Target, a bacterial Ig-like domain-containing protein from Bacillota: MDTDTAQLSVNGVTVTPQESNYPPNTKRIVFKWKNDTNKQLLCEQSFGIQKKINGKWEDVYPDVAVGFSQEQIILDAHTQITHIYEISKYTNEIPIGQYRVISPVLVPVKKNTYDSQILSGEFPID

Starting minibinder, 65 residues: LPDIDDPDGLYTVRLLGPDRFIVDALPPKVERRREAEEARERLARIVERDPALAGYRAIIVRKRQ

Backbone model:
């Protein structure tokens, strides 16, 4: 899992939680992924979680055996989908704090060629 | 968007299936652009000849650095 790379967003794509906050040890979080670009994006189901600690994003290590489907999630141009992050399939403990999910996305740049970028969506546990 | 034509970029070659699966045909190998283009073309010819891979296509993915 990549830690803190310089770019954790794609211009024209937003990832926002469906709820404004979540209680400690929440099991799943529903995000809205909105694609305001003219490109069809291929989003991976794999994800990591980071916690903001002293102003820096630090990895939350998984504490369960993690397996993700390799099926891509299609995010068509000018559409919005909902995607569920099953937090409990990554960790059983998520205490109070500010977090983000991070996920790879493939952005088409020319025929048969994609650029790998990172989508992120912040969510508070409080 | 990053310049995908950067000759110093790092790339991988992968298979994209008809059900949107990405499958590593070989262990992921990080290549420079020209090597990645050559590898993609070789893989594409293999895919064209193999009926078990109908609907698959070889793609290049630029690694984020």
């Amino acid at each position: 899992m990549d830690t803190d790379t310089a770019q954790l967003s794609v211009n024209g794509v937003t990832v926002t939680p469906q709820e404004s906050n979540y209680p400690p040890n929440t099991k799943r979080i529903v995000f809205k992924w909105k694609n305001d670009t003219n490109k069809q994006l291929l989003c991976e189901q794999s994800f990591g979680i980071q916690k903001k600690i002293n102003g820096k994003w630090e990895d939350v290590y998984p504490d369960v055996a993690v397996g993700f489907s390799q099926e891509q999630i299609i995010l068509d141009a000018h559409t919005q989908i909902t995607h569920i992050y099953e937090i409990s399939k990554y960790t059983n403990e998520i205490p109070i704090g500010q977090y983000r999910v991070i996920s790879p996305v493939l952005v088409p740049v020319k025929k048969n060629t994609y650029d790998s970028q990172i989508l992120s969506g912040e969510f508070p546990i409080d | 968007l990053p310049d995908i034509d950067d000759p110093d970029g790092l790339y991988t070659v992968r298979l994209l299936g008809p059900d949107r699966f990405i499958v590593d045909a070989l262990p992921p190998k990080v290549e420079r652009r020209r090597e990645a283009e050559e590898a993609r073309e070789r893989l594409a010819r293999i895919v064209e000849r193999d009926p078990a891979l109908a609907g698959y296509r070889a793609i290049i993915v630029r690694k984020r650095q």

The site comprised the target's strand residues L42, Q72, I74, L106, V109, K110, T113 to S116 and I118, and its loop residues L8, Q40 and N112. Every structure and outcome here is a prediction, with no measured affinity behind it. Mutations were made in the binder, and each design was compared with the template, the best sequence up to that point.

Design 1 introduced L26→E in a loop of the starting binder, which had no reliable pose and hence no assignable contacts. The predicted grip on the target tightened, and this design became the template. E26 made no lasting contact with the target, so the interface did not explain the gain.

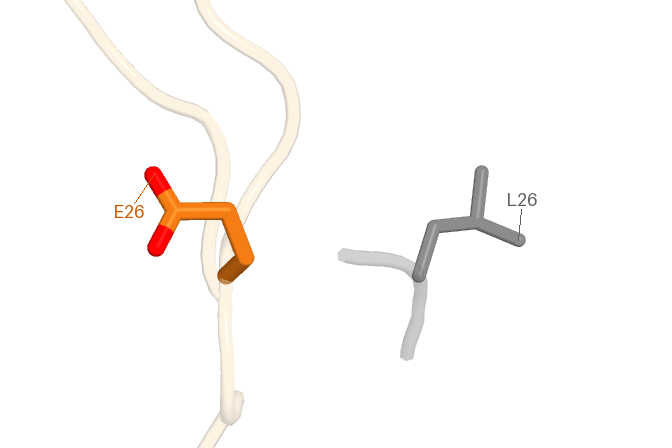
L26→E, with the old binder laid onto the new pose and no target residue near enough to draw; close-ups show old side chains in gray, new ones in orange and target residues in blue. Dashes in these pictures mark polar contacts in a single prediction; some don't hold up in repeat predictions, and the text doesn't count them.

Design 2 combined I60→T + R64→I. I60, in the binder's second strand, formed backbone hydrogen bonds with the target's N112 and Y114, while the loop residue R64 grazed target S116. For predicted binding, the pair was very harmful. No dependable pose remained. Threonine keeps isoleucine's branched shape but is more polar, which may have unsettled the strand, although the two mutations could not be separated.

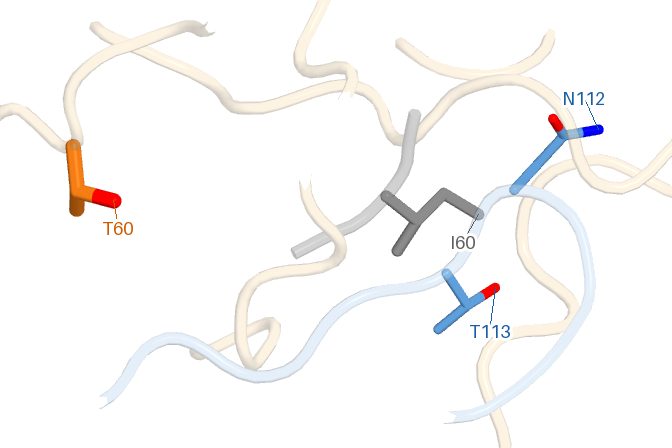
I60→T beside target N112 and T113, with the variant laid onto the earlier pose.

Design 3 made I60→H alone, at the same strand position paired with target N112 and Y114. The model estimated that it greatly diminished binding, and again no pose could be trusted. Histidine has the same backbone groups, so the side chain evidently mattered, perhaps because a branched hydrocarbon helps hold the strand in shape for pairing.

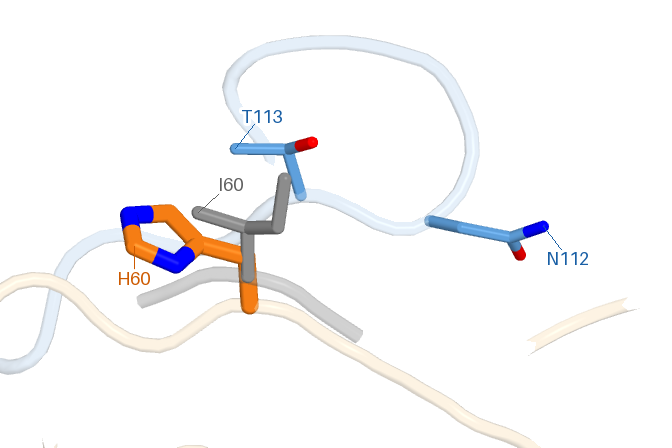
I60→H beside target N112 and T113.

Design 4 carried R14→H + I22→Y. R14, in the binder's first strand, formed a salt bridge with target E44, and I22, in a loop, brushed target Q70. The computed verdict was far worse, with no convincing placement of the binder. Losing the charge pair or crowding the loop with an aromatic ring could each have been responsible.

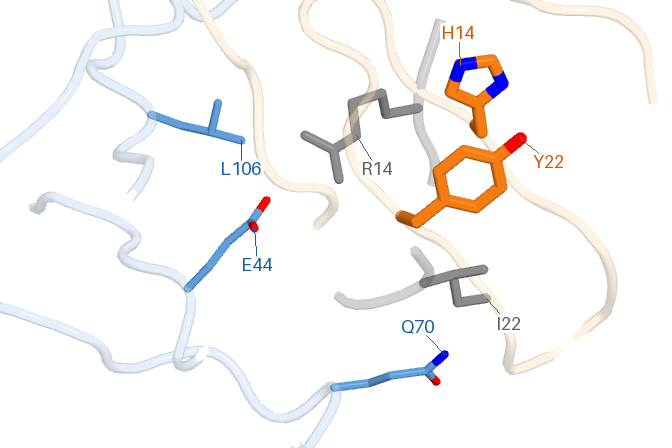
R14→H + I22→Y near target E44, Q70 and L106, with the variant laid onto the earlier pose.

Design 5 introduced R20→N + R33→L. The loop residue R20 lay against target Q70 and E71, and R33, in the helix, sat near the target's likewise positive K110. Calculations indicated that the pair favored complex formation, and it joined L26→E in the template. N20 made a backbone hydrogen bond with Q72 and rested on Q72 and I74, while L33 only skimmed K110.

Elsewhere, binder F21 moved from target L106 to Q70 and E71, and I22 gained a backbone bond with Q70. Binder D5 lost its salt bridge to K110, and G17 its hydrogen bond to Q72. Relief of charge repulsion and a better-seated loop were both plausible causes, but neither mutation was tested alone.

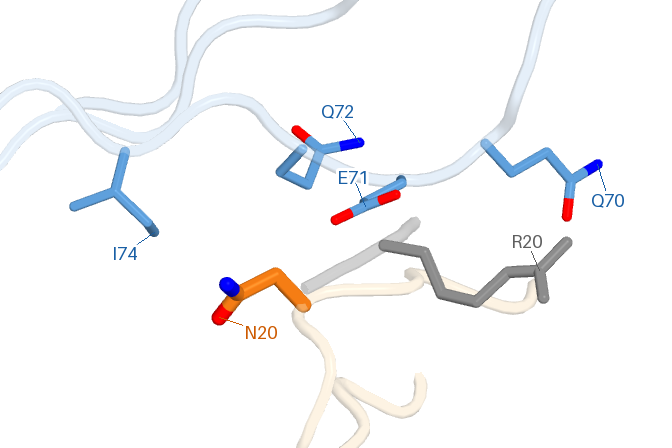
R20→N beside target Q70, E71, Q72 and I74.

Design 6 made R62→L in the second strand, where arginine paired its backbone with target Y114 and S116 and formed a salt bridge with D115. The variant's estimated affinity was close to the template's, and the mutation was not kept. L62 preserved the backbone bonds and lay against D115, although binder I4 lost touch with target V109. Packing by a sizeable side chain apparently substituted for the charge pair.

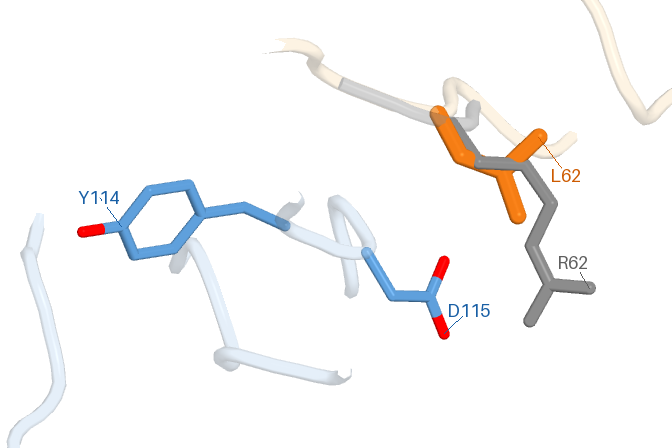
R62→L beside target Y114 and D115.

Design 7 altered the binder by F21→L, at a loop position resting on target Q70 and E71. The modelled grip stayed much as it was, and the template stood. L21 retained only the Q70 contact, and I4 again left V109. The aromatic ring seemed dispensable in this arrangement.

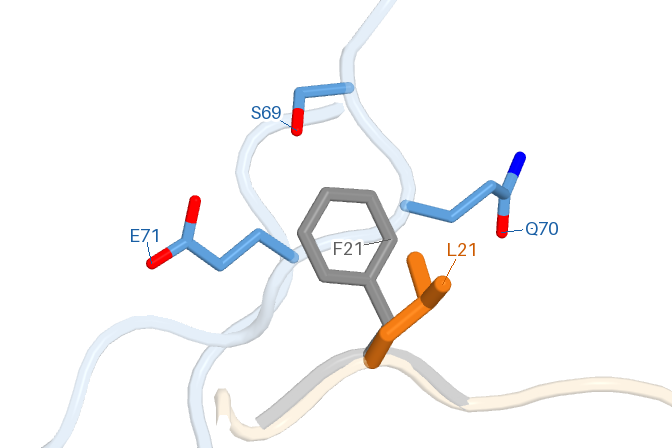
F21→L beside target S69, Q70 and E71.

Design 8 introduced G17→D at a loop glycine that now had no steady contact with the target. For predicted binding, it was highly beneficial, and it was carried into the template. D17 made no steady contact either, but the interface rearranged. Binder I4 gained target D115, D5 recovered its salt bridge with K110, and L16 settled against Y114. Meanwhile N20 gave up its backbone bond with Q72 and its contact with I74, and F21 left Q70. The effect was probably indirect: aspartate allows fewer backbone conformations than glycine and may have steadied the loop in a more suitable shape.

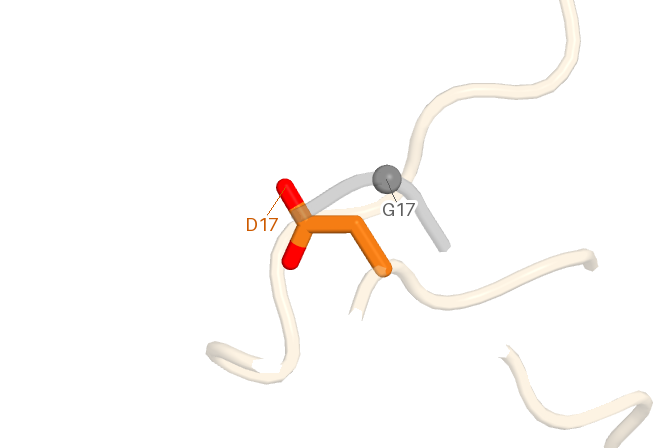
G17→D, with no target residue near enough to draw.

Design 9 combined I22→Q + V61→M. I22 now lay against target Q72 and hydrogen-bonded to it through the backbone, while V61, in the second strand, rested on target L106. The model estimated a steep fall in binding and found no reliable pose. Both mutations replaced compact, branched hydrophobic side chains with longer, flexible ones, and either might have spoiled the fit.

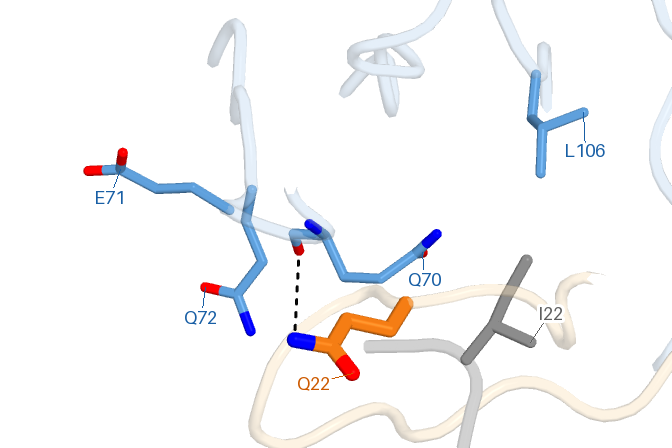
I22→Q near target Q70, E71, Q72 and L106.

Design 10 made R62→A. In this template, R62 paired its backbone with target Y114 and S116 and packed against D115. The prediction came out worse. A62 kept the backbone bonds but no longer reached D115. Binder I4 also lost D115, and R64 traded its contact with target I118 for a salt bridge to D115, while V61 picked up S116. Since leucine had been tolerated in an earlier template, side-chain bulk at position 62 probably mattered more than charge.

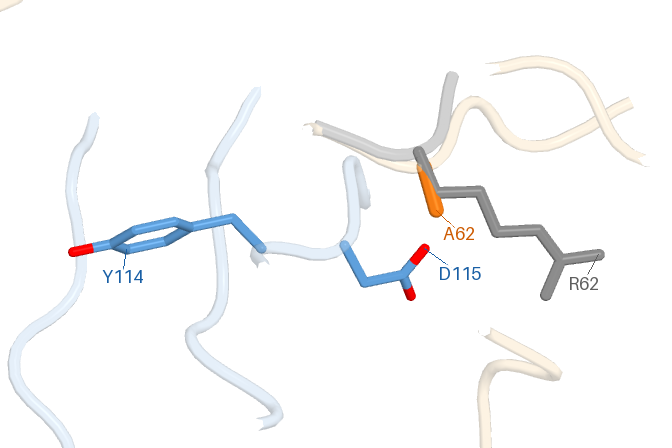
R62→A beside target Y114 and D115.

Design 11 reversed a charge with R34→E, at a helix position with no sustained target contact. Calculations indicated that this was roughly neutral toward complex formation, and it was not adopted. E34 also stayed clear of the target, and binder I4 lost its contact with D115 at no evident cost.

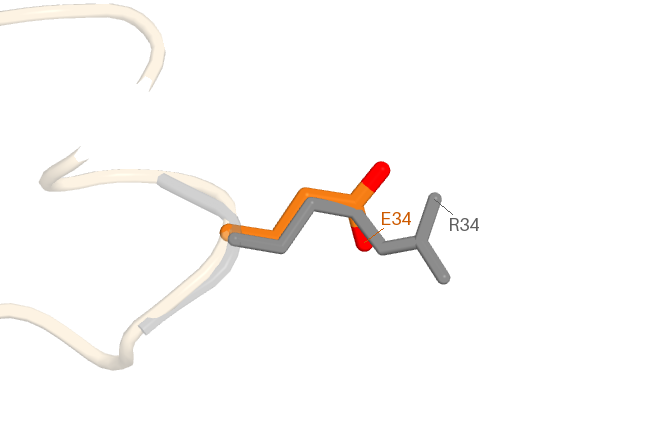
R34→E, with no target residue close enough to show.

Design 12 carried R34→E + R49→E, replacing two helix arginines that did not engage the target. Its estimated affinity was near that of the template, which was retained. Neither glutamate found a partner, suggesting that even a sizeable shift in charge mattered little at these positions.

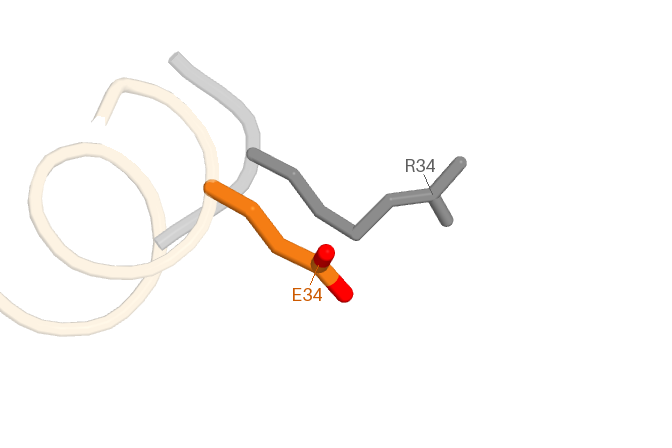
R34→E in the double mutant, with no target residue near enough to draw.

Design 13 altered the binder by K29→R + R49→E, at loop and helix positions that both lacked steady target contacts. The predicted grip was essentially unchanged, and the pair was set aside. Both new side chains remained out of the interface, which probably accounted for the tolerance.

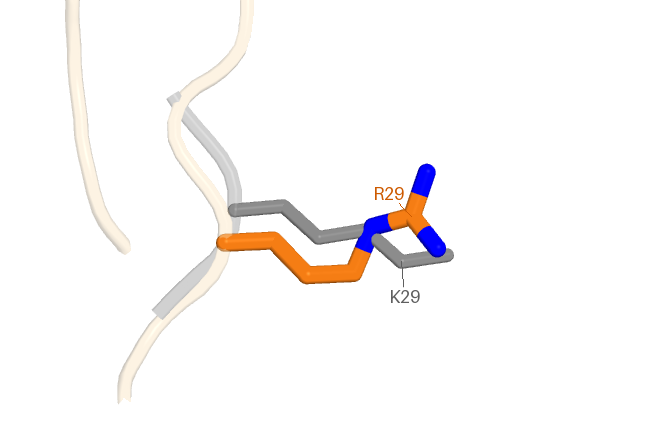
K29→R in the double mutant, with no target residue close enough to show.

Design 14 isolated K29→R, at the loop lysine that lay off the interface. For computed binding, it was inconsequential, and the template stood. R29 conserved the positive charge and gained no contact. The contact between binder I4 and target D115 lapsed again, suggesting that it was marginal.

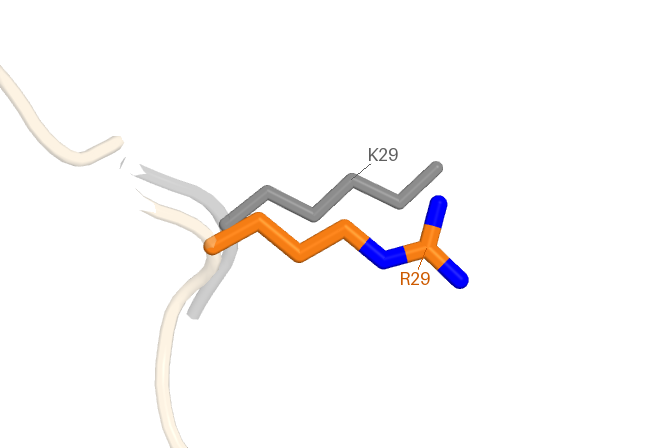
K29→R alone, with no target residue near enough to draw.

Design 15 isolated R49→E, at a helix position with no target partner. The model estimated no appreciable change in binding, and the mutation was not kept. E49 likewise made no lasting contact, consistent with both double mutants containing it.

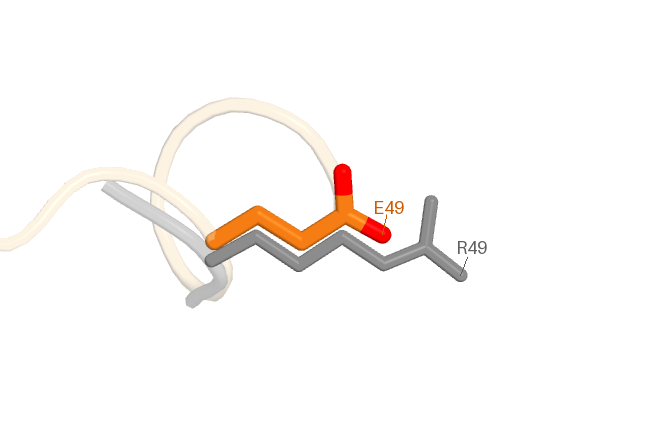
R49→E, with no target residue close enough to show.

Design 16 combined D5→E + I60→Y. The loop residue D5 formed the salt bridge with target K110, and I60 paired its backbone with N112 and Y114. The computed verdict was worse. E5 kept the bridge, and Y60 kept the backbone bonds while adding contact with target T113, but binder I4 lost V109, T113 and D115. The tyrosine ring may have displaced I4, or the longer glutamate may have shifted its loop.

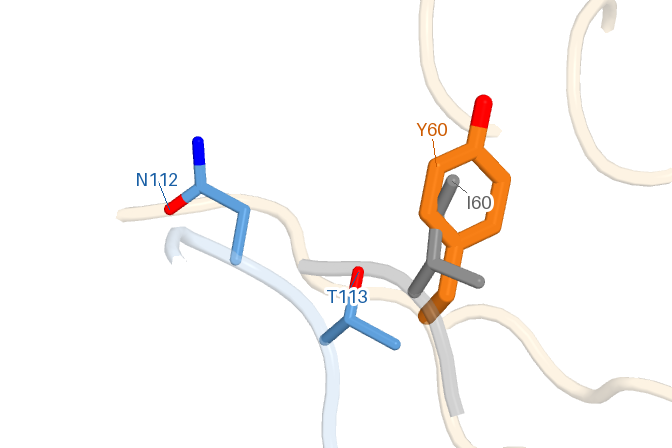
I60→Y beside target N112 and T113.

The best overall was design 8, carrying G17→D + R20→N + L26→E + R33→L. It had a confidently modelled interface and was predicted to bind far better than the starting binder.

Final sequence: LPDIDDPDGLYTVRLLDPDNFIVDAEPPKVERLREAEEARERLARIVERDPALAGYRAIIVRKRQ

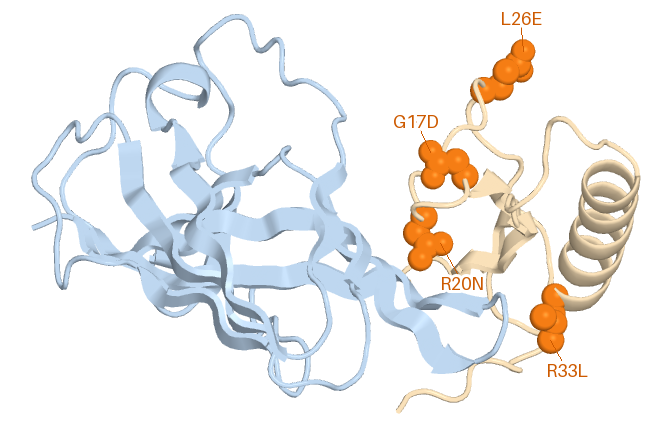
The final complex, with the target in pale blue, the binder in pale orange and side chains that differ from the start as orange spheres.

The predictions favored a binder that paired a strand with this target, using the backbones of positions 60 and 62 to bond with target N112, Y114 and S116. Isoleucine was preferred at 60, since every design with threonine, histidine or tyrosine there fared worse, though only histidine was tested alone. Position 62 favored a side chain large enough to reach target D115, such as arginine or leucine, over alanine.

Around this strand, binder R57 hydrogen-bonded to target N112 and Y114, and R64 lay against I118. Hydrophobic side chains supplied further packing: I59 on N112 and Y114, V61 on L106, L16 on L42 and Y114, and I4 on V109, T113 and D115. An acidic residue at 5 complemented target K110. In the loop following the first strand, binder N20 bonded to target Q40, F21 covered Q72 and I74, and I22 held Q72.

The models also favored aspartate over glycine at 17 and glutamate over leucine at 26, although neither made steady target contact, and were indifferent to the changes tried at 29, 34 and 49. On evidence from paired mutations only, they argued against a positive charge at 33 near target K110, and against replacing R14, I22 or V61.